# Fitting an antibody Fv to a loop-rich site on a peptidase domain

How do you grip a surface that mixes exposed hydrophobic side chains with amides and positive charges? Covering the hydrophobic parts helps, but any polar group stripped of water needs a new partner. That is the problem at this site, made mostly of loops, on a peptidase S24/S26A/S26B/S26C domain-containing protein from unclassified Gammaproteobacteria.

Target sequence: MLNLFQVSGVSMMPSYKPRQYVLSFASRNIKKDDVIVFKDSKNEKFIKRVSWVNNEKFKVQSDNKNYPSVILGKVLETKDIIGKVIFKF

Starting Fv: VH: EVQLVQSGAEVKKPGASVKVSCKASGYNFLNLYIHWVRQAPGQGLEWMGRIDPEDGETNYAQKFQGRVTMTRDTSISTAYMELSRLRSDDTAVYYCARGIGDYWGQGTLVTVSS VL: QSVLTQPPSVSEAPRQRVTISCSGSSSKYDPAGVHWYQQLPGKAPKLLIYYVEFRHAGVSDRFSGSKSGTSASLAISGLQSEDEADYYCAAHSFSLGTTVFGGGTKLTVL

Folding the sequences together gives this model.
């Protein structure tokens, strides 16, 4: 299943710029350095790069190390993954 | 609460070196760059360089290349900036700032005089 | 010299609006644009606006940012005496890995 999202923030710059679109493929089979879309408990969506994976847990990083984000310190669960980014435009 | 706490003021003679520390707390030190910015009396802000605390990679302003060294000690969440071969026009307040500068250290006055 | 050019000073009366420009030779710098800092006398700089228009948490909505071409602007409405400060724009080059500050603008509230 494919999903389309518009990038709204700056945390993934320069790789993903505000107002760019990304196409994601629904998959929870992720590895380090994949770019993914996932959600938190409030259904807010995030685009981040996978920094660590262990079983059904993962951590993420932002490509823009100037921009702070609260999600970067958390251990996240693969059940919250919407998909892997496969294309941007 | 995020804090960046810098070492105290220093007085140096021309030709000496200075090493300023910046201790970070209240966040994961590895997640964001640490930038070093100086300000001479009555002058504007001047970017000196930055370090990635995760792997120690640095990038320096061309003006300071060869005189500045930025390091960190991840075990105590502390970044360092060392400036060598000091001269009187290096007299300035030296700041550290994390990432985009949402938090800055309090500044460290370095005075270079004979 | 700074790649980003700011006027050295601006002044305006209380409760009025002022703009501070930041113009640059842009294509080396991140197209998302510039950041703005306020520096009160004797204090470290404080982030106001990042990436042209996004207000940092806790910053009054009297502060706003915009961009036109290679020039960015900081606008301050409802001027108050505590707004007297130096204001800096800054930009980051992802290709060079560097940051540059504008020369700074001294704001006086008359």
């Amino acid at each position: 299943m494919l999903n389309l999202f518009q990038v709204s923030g700056v945390s993934m710059m320069p790789s993903y710029k505000p107002r760019q679109y990304v196409l994601s493929f629904a998959s929870r089979n992720i590895k380090k350095d994949d770019v993914i879309v996932f959600k938190d408990s409030k259904n807010e969506k995030f685009i981040k790069r996978v920094s660590w994976v262990n079983n059904e847990k993962f951590k993420v990083q932002s490509d823009n190390k100037n921009y702070p984000s609260v999600i970067l310190g958390k251990v996240l669960e693969t059940k919250d993954i919407i998909g892997k980014v496969i294309f941007k435009f | 609460e995020v804090q960046l706490v810098q070492s105290g003021a220093e007085v140096k003679k021309p030709g000496a070196s200075v090493k300023v520390s910046c201790k970070a707390s209240g966040y994961n030190f590895l997640n964001l760059y640490i930038h070093w910015v100086r300000q001479a009396p009555g002058q504007g802000l001047e970017w000196m360089g930055r370090i990635d605390p995760e792997d120690g990679e640095t990038n320096y302003a061309q003006k300071f290349q060869g005189r500045v060294t930025m390091t960190r000690d991840t075990s105590i969440s502390t970044a360092y900036m060392e400036l060598s071969r000091l001269r009187s026009d290096d007299t300035a307040v030296y700041y550290c700032a994390r990432g985009i500068g949402d938090y800055w250290g309090q500044g460290t006055l370095v005075t270079v005089s004979s | 010299q700074s790649v980003l050019t700011q006027p050295p000073s601006v002044s305006e009366a209380p409760r009025q609006r002022v703009t501070i420009s930041c113009s640059g030779s842009s294509s080396k710098y991140d197209p998302a644009g510039v950041h703005w800092y306020q520096q009160l006398p004797g204090k470290a700089p404080k982030l106001l606006i990042y990436y042209v228009e996004f207000r940092h948490a806790g910053v009054s909505d009297r502060f706003s940012g915009s961009k036109s071409g290679t020039s960015a602007s900081l606008a301050i409405s409802g001027l108050q005496s505590e707004d007297e400060a130096d204001y800096y724009c800054a930009a980051h080059s992802f290709s060079l890995g560097t940051t540059v500050f504008g020369g700074g603008t001294k704001l006086t509230v008359l």

HC and LC mark the binder's heavy and light chains, numbered sequentially along each chain; residues without either label belong to the target. All structures and outcomes here are computed, not measured in a lab.

In the starting model, HC Tyr33, His35 and Ile100 hydrogen-bond to the target's Lys65–Asn66 segment, while HC Asp52 and Glu54 form salt bridges with Lys65. LC Tyr51 and Phe94 cover the region around Val10, Met13, Pro14 and Asn64.

## 1. LC V52D

This variant is predicted to bind about as tightly as the starting design. Neither valine nor aspartate at this CDR-L2 position makes a lasting target contact, which probably explains why the added charge matters so little. The starting design stays in place.

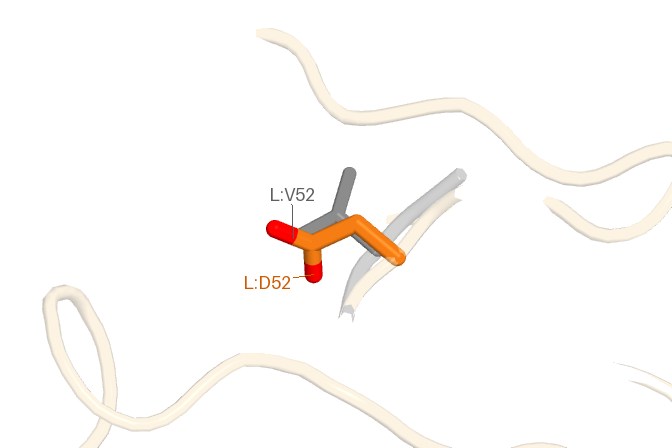
LC V52D, with the old side chain gray and the new one orange; target residues, blue in the close-ups, are too distant to appear here. Dashes in these pictures mark polar contacts in a single prediction; only those that persist from model to model count as bonds in the text.

## 2. HC N31Y + HC L32Y + LC H92F

In the computational screen, this combination is predicted to weaken binding. In CDR-H1, HC Tyr31 settles against Leu72, which the asparagine only grazed, but HC Tyr32 keeps just Pro68 and gives up leucine's contact with Lys65. LC Phe92 loses histidine's faint touch on Asn66, and LC Phe94 leaves Met13 and Asn64. Those losses may outweigh the gains, including a hydrogen bond from LC Tyr50 to Tyr67. The set is dropped.

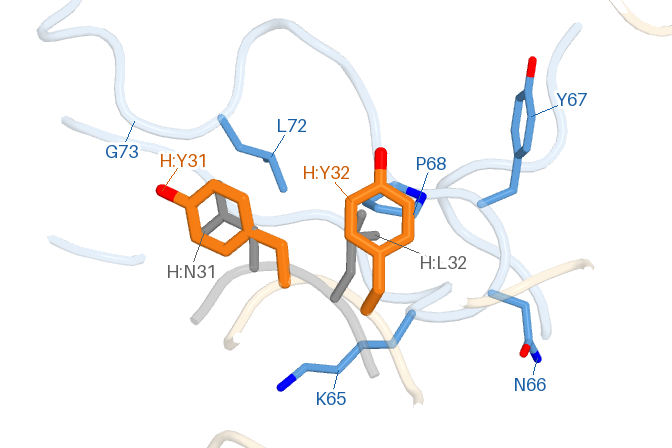
HC L32Y + HC N31Y beside target Lys65 through Pro68, Leu72 and Gly73.

## 3. LC F94M

This variant is expected to bind less strongly than the starting design. The CDR-L3 phenylalanine rests against Met13, Pro14 and Asn64, whereas methionine holds none of them, and new contacts elsewhere do not compensate. A broad, rigid ring seems to suit this patch better than a flexible chain, so LC Phe94 stays.

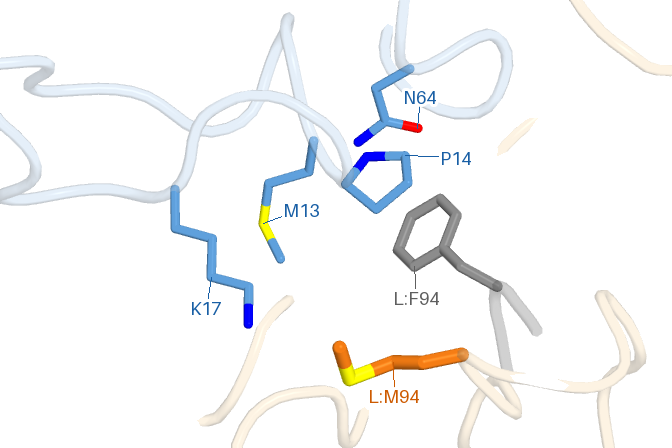
LC F94M with target Met13, Pro14, Lys17 and Asn64.

## 4. HC N31Y + HC I100D + LC Y29F + LC V52D

Adding these changes should make binding tighter, according to the prediction. HC Tyr31 lies against Leu72 and hydrogen-bonds to the Gly73 backbone. In CDR-H3, HC Asp100 preserves isoleucine's backbone hydrogen bond with Asn66 but trades contact with Pro68 for contact with Asn66, which HC Leu32 now also reaches.

Neither LC position engages the target, so the HC changes are plausible contributors, though neither is isolated. All four are carried forward as the best design so far.

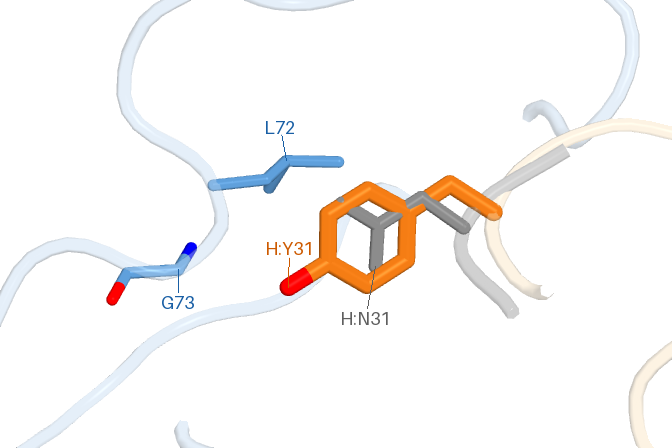
HC N31Y with target Leu72 and Gly73.

## 5. LC Y51F

With this change, modelled binding appears diminished relative to the best design so far. The CDR-L2 ring still covers Val10 and Met13, but removing its hydroxyl removes the hydrogen bond to Asn64. Tyrosine likely fits because it serves both the hydrophobic patch and the neighboring amide. It is retained.

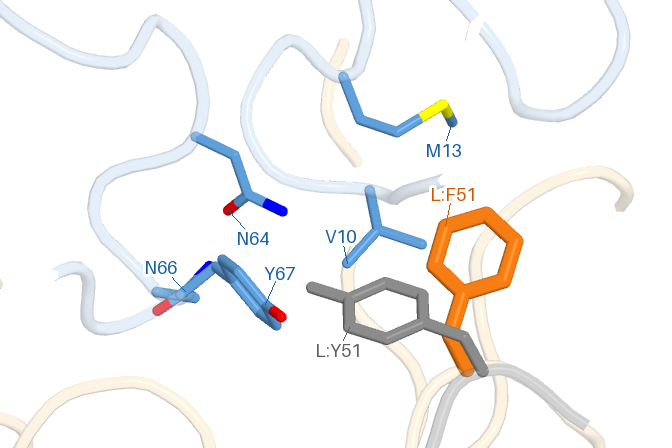
LC Y51F among target Val10, Met13, Asn64, Asn66 and Tyr67.

## 6. LC G33D

If this change is applied, predicted binding goes up. The CDR-L1 glycine has no stable target contact, and aspartate merely brushes Met13. Elsewhere, LC Phe54 gains contact with Pro18 while HC Tyr31 loses its bond to Gly73. The aspartate's own contact hardly explains the gain, so the effect may be indirect. This becomes the best design so far.

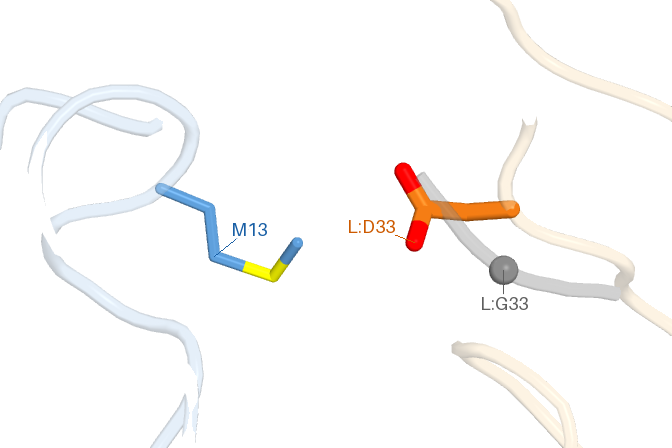
LC G33D near target Met13.

## 7. HC L32I + HC Y33V + LC Y51I

This variant is predicted to bind far less tightly than the best design so far. It yields no reliable docked structure, so new contacts cannot be read. The original HC Leu32 and Tyr33 together span Lys65 through Pro68, and LC Tyr51 links Val10, Met13 and Asn64. Beta-branched replacements, lacking the tyrosines' reach, may undermine both chains' hold at once. All are discarded.

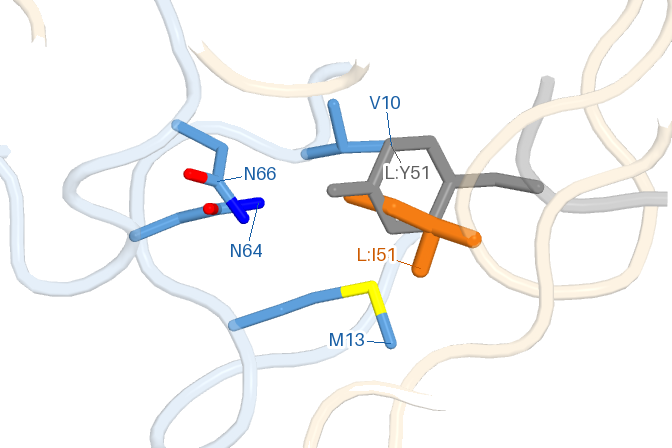
LC Y51I with target Val10, Met13, Asn64 and Asn66.

## 8. HC Y31F + HC D52N + HC D102N

The screen predicts much weaker binding for this set. HC Phe31 still meets Leu72 and adds Gly73. In CDR-H2, HC Asn52 offers Lys65 a neutral hydrogen bond in place of a salt bridge, and HC Asn102 loses a marginal contact with Pro68. HC Asp100 also lets go of Asn66, backbone bond included. Poorer charge pairing and that lost anchor are reasonable suspects, but cannot be separated. Nothing is kept.

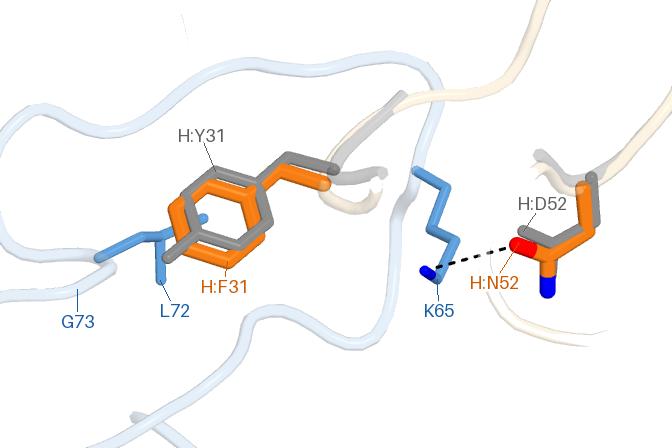
HC Y31F + HC D52N with target Lys65, Leu72 and Gly73.

## 9. LC F54V

This variant's computed binding is weaker than that of the best design so far. The CDR-L2 phenylalanine spans Val10 and Pro18; valine reaches neither. The adjacent salt bridge between LC Glu53 and Arg19 also disappears, although HC Tyr31 regains Gly73. The ring seems to secure this edge of the interface, and it stays.

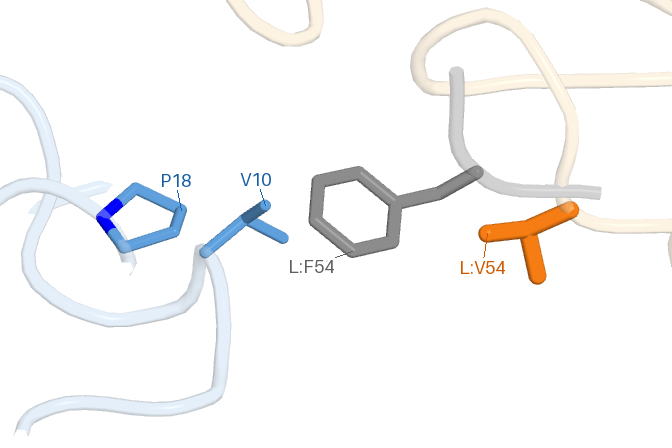
LC F54V with target Val10 and Pro18.

## 10. HC E54T + HC D102E + LC Y50S + LC F54L

Adding this set should make binding much weaker, by the prediction. HC Thr54 reduces a Lys65 salt bridge to a hydrogen bond, and HC Glu102 no longer grazes Pro68. At framework position LC 50, serine loses tyrosine's contact with Tyr67, while LC Leu54, like valine, misses Val10 and Pro18. The binder shifts, and HC Asp100 loses its backbone bond to Asn66. With so much disturbed, no single change can be blamed, and the set is dropped.

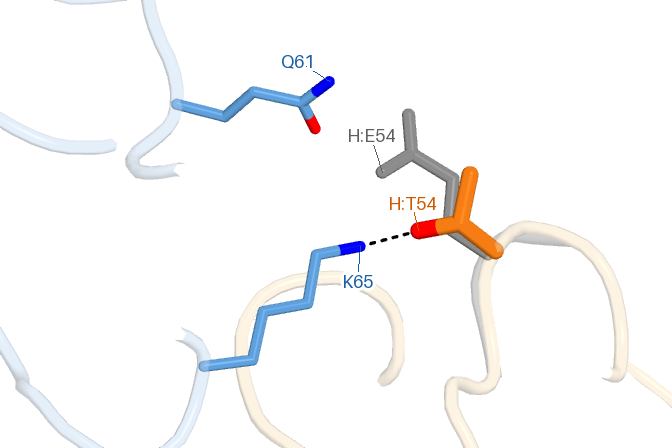
HC E54T with target Gln61 and Lys65, the old binder overlaid on the new pose.

## 11. HC L30F + LC Y51H + LC F94D

With these changes, modelled binding appears greatly diminished. HC Phe30 makes a backbone hydrogen bond to Lys65, which leucine only skimmed. However, LC His51 keeps Val10 and picks up Tyr67 at the cost of Met13 and the Asn64 bond. LC Asp94 retains only a trace of Met13 contact, and the Pro18 and Arg19 contacts vanish. Small polar groups probably cover this largely hydrophobic region poorly. None is carried forward.

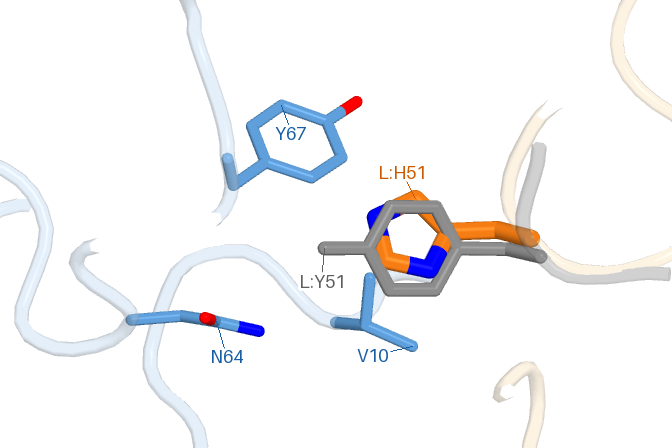
LC Y51H with target Val10, Asn64 and Tyr67, the old binder overlaid on the new pose.

## 12. HC N28T + LC P31K + LC Y50F

If these changes are applied, binding is expected to go up. HC 28 and LC 31 have no persistent target contact before or after. LC Phe50 sits against Tyr67 as tyrosine did, suggesting that the hydroxyl is dispensable here. The contacts do not explain the improvement or assign it to one change. All three join the best design so far.

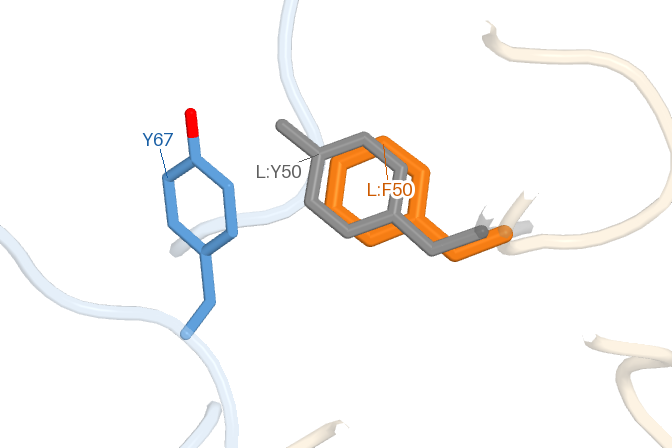
LC Y50F beside target Tyr67.

## 13. HC D100N

This variant is predicted to bind far less tightly than the best design so far. Asparagine keeps the backbone bond to Asn66 but otherwise contacts Pro68 instead. HC Leu32 also leaves Asn66, and the light chain loses Pro18 and Arg19. Since the two side chains are nearly the same shape, the carboxylate may help set the loop's position in this design. HC Asp100 stays.

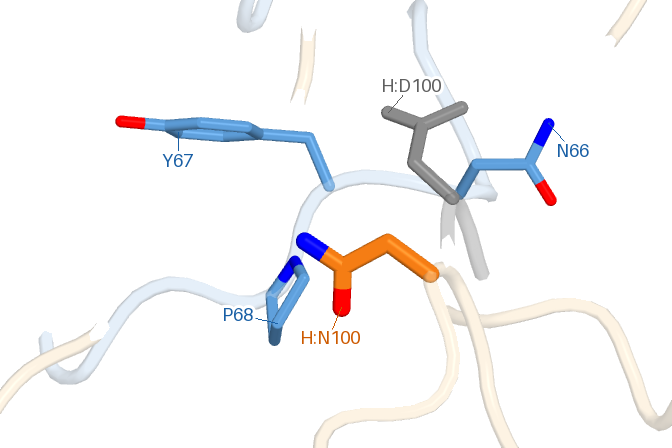
HC D100N with target Asn66, Tyr67 and Pro68.

## 14. HC H35Y + HC D100S + LC F94L

The screen predicts substantially weaker binding here. HC Tyr35 hydrogen-bonds to Asn66 as histidine did, and HC Ser100 keeps the backbone bond while adding another to the Asn66 backbone. Yet HC Asp100's snug contact with Asn66 is gone, as is HC Leu32's, and LC Leu94 holds only Pro14, losing Met13 and Asn64. Extra hydrogen bonding apparently cannot offset the poorer fit. The set is discarded.

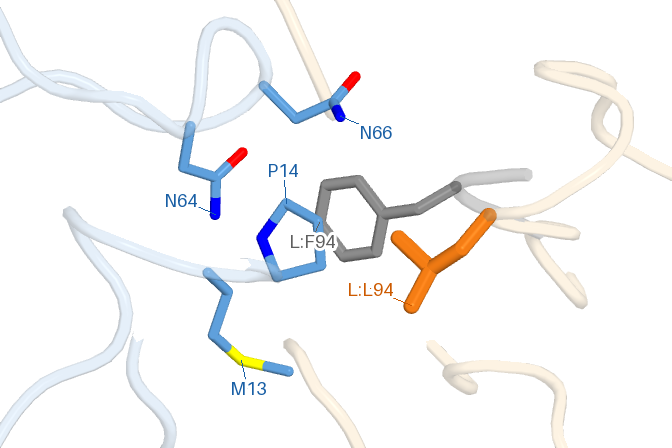
LC F94L with target Met13, Pro14, Asn64 and Asn66.

## 15. HC R98M

This variant is expected to bind much less strongly than the best design so far. Arginine, at the base of CDR-H3, leans on Pro68; methionine does not. HC Asp102 moves onto Pro68, while HC Tyr33 loses contact with Asn66. These modest differences hardly account for so large a drop. Arginine here often supports the CDR-H3 conformation, which is one possible reason. It is retained.

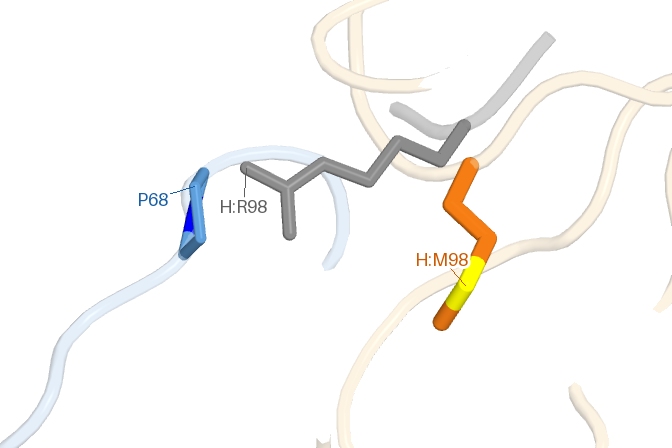
HC R98M near target Pro68.

## The resulting design

Variant 12 is the overall best, with a confidently modelled interface and far better predicted binding than the start. It carries HC N28T + N31Y + I100D and LC Y29F + P31K + G33D + Y50F + V52D.

Final Fv: VH: EVQLVQSGAEVKKPGASVKVSCKASGYTFLYLYIHWVRQAPGQGLEWMGRIDPEDGETNYAQKFQGRVTMTRDTSISTAYMELSRLRSDDTAVYYCARGDGDYWGQGTLVTVSS VL: QSVLTQPPSVSEAPRQRVTISCSGSSSKFDKADVHWYQQLPGKAPKLLIFYDEFRHAGVSDRFSGSKSGTSASLAISGLQSEDEADYYCAAHSFSLGTTVFGGGTKLTVL

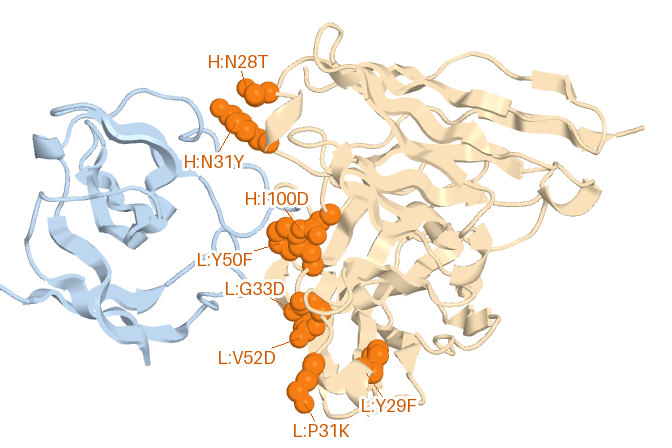
The final complex, with the target pale blue, the binder pale orange and side chains that differ from the start as orange spheres.

## What this target wants

The predictions favor a polar grip on the target's Lys65–Asn66 segment: acids at HC 52 and 54 for the lysine, and hydrogen bonds from HC His35 and the backbones of HC Tyr33 and Asp100. HC Leu32 and Arg98 meet Pro68, and HC Tyr31 extends the interface to Leu72 and Gly73. Support is most direct for HC Asp100 and Arg98, since the others were changed only in groups.

On the light chain, they favor aromatic rings: LC Phe94 over Met13 and Pro14, LC Phe54 at Pro18, and LC Phe50 against Tyr67. LC 51 does best as tyrosine, with its hydroxyl available to Asn64. LC Glu53 pairs with Arg19, and aspartate is preferred to glycine at LC 33.

The predictions argue against swapping those rings for aliphatic or small polar side chains, neutralizing the acids around Lys65 and Asn66, or replacing HC Arg98 with methionine.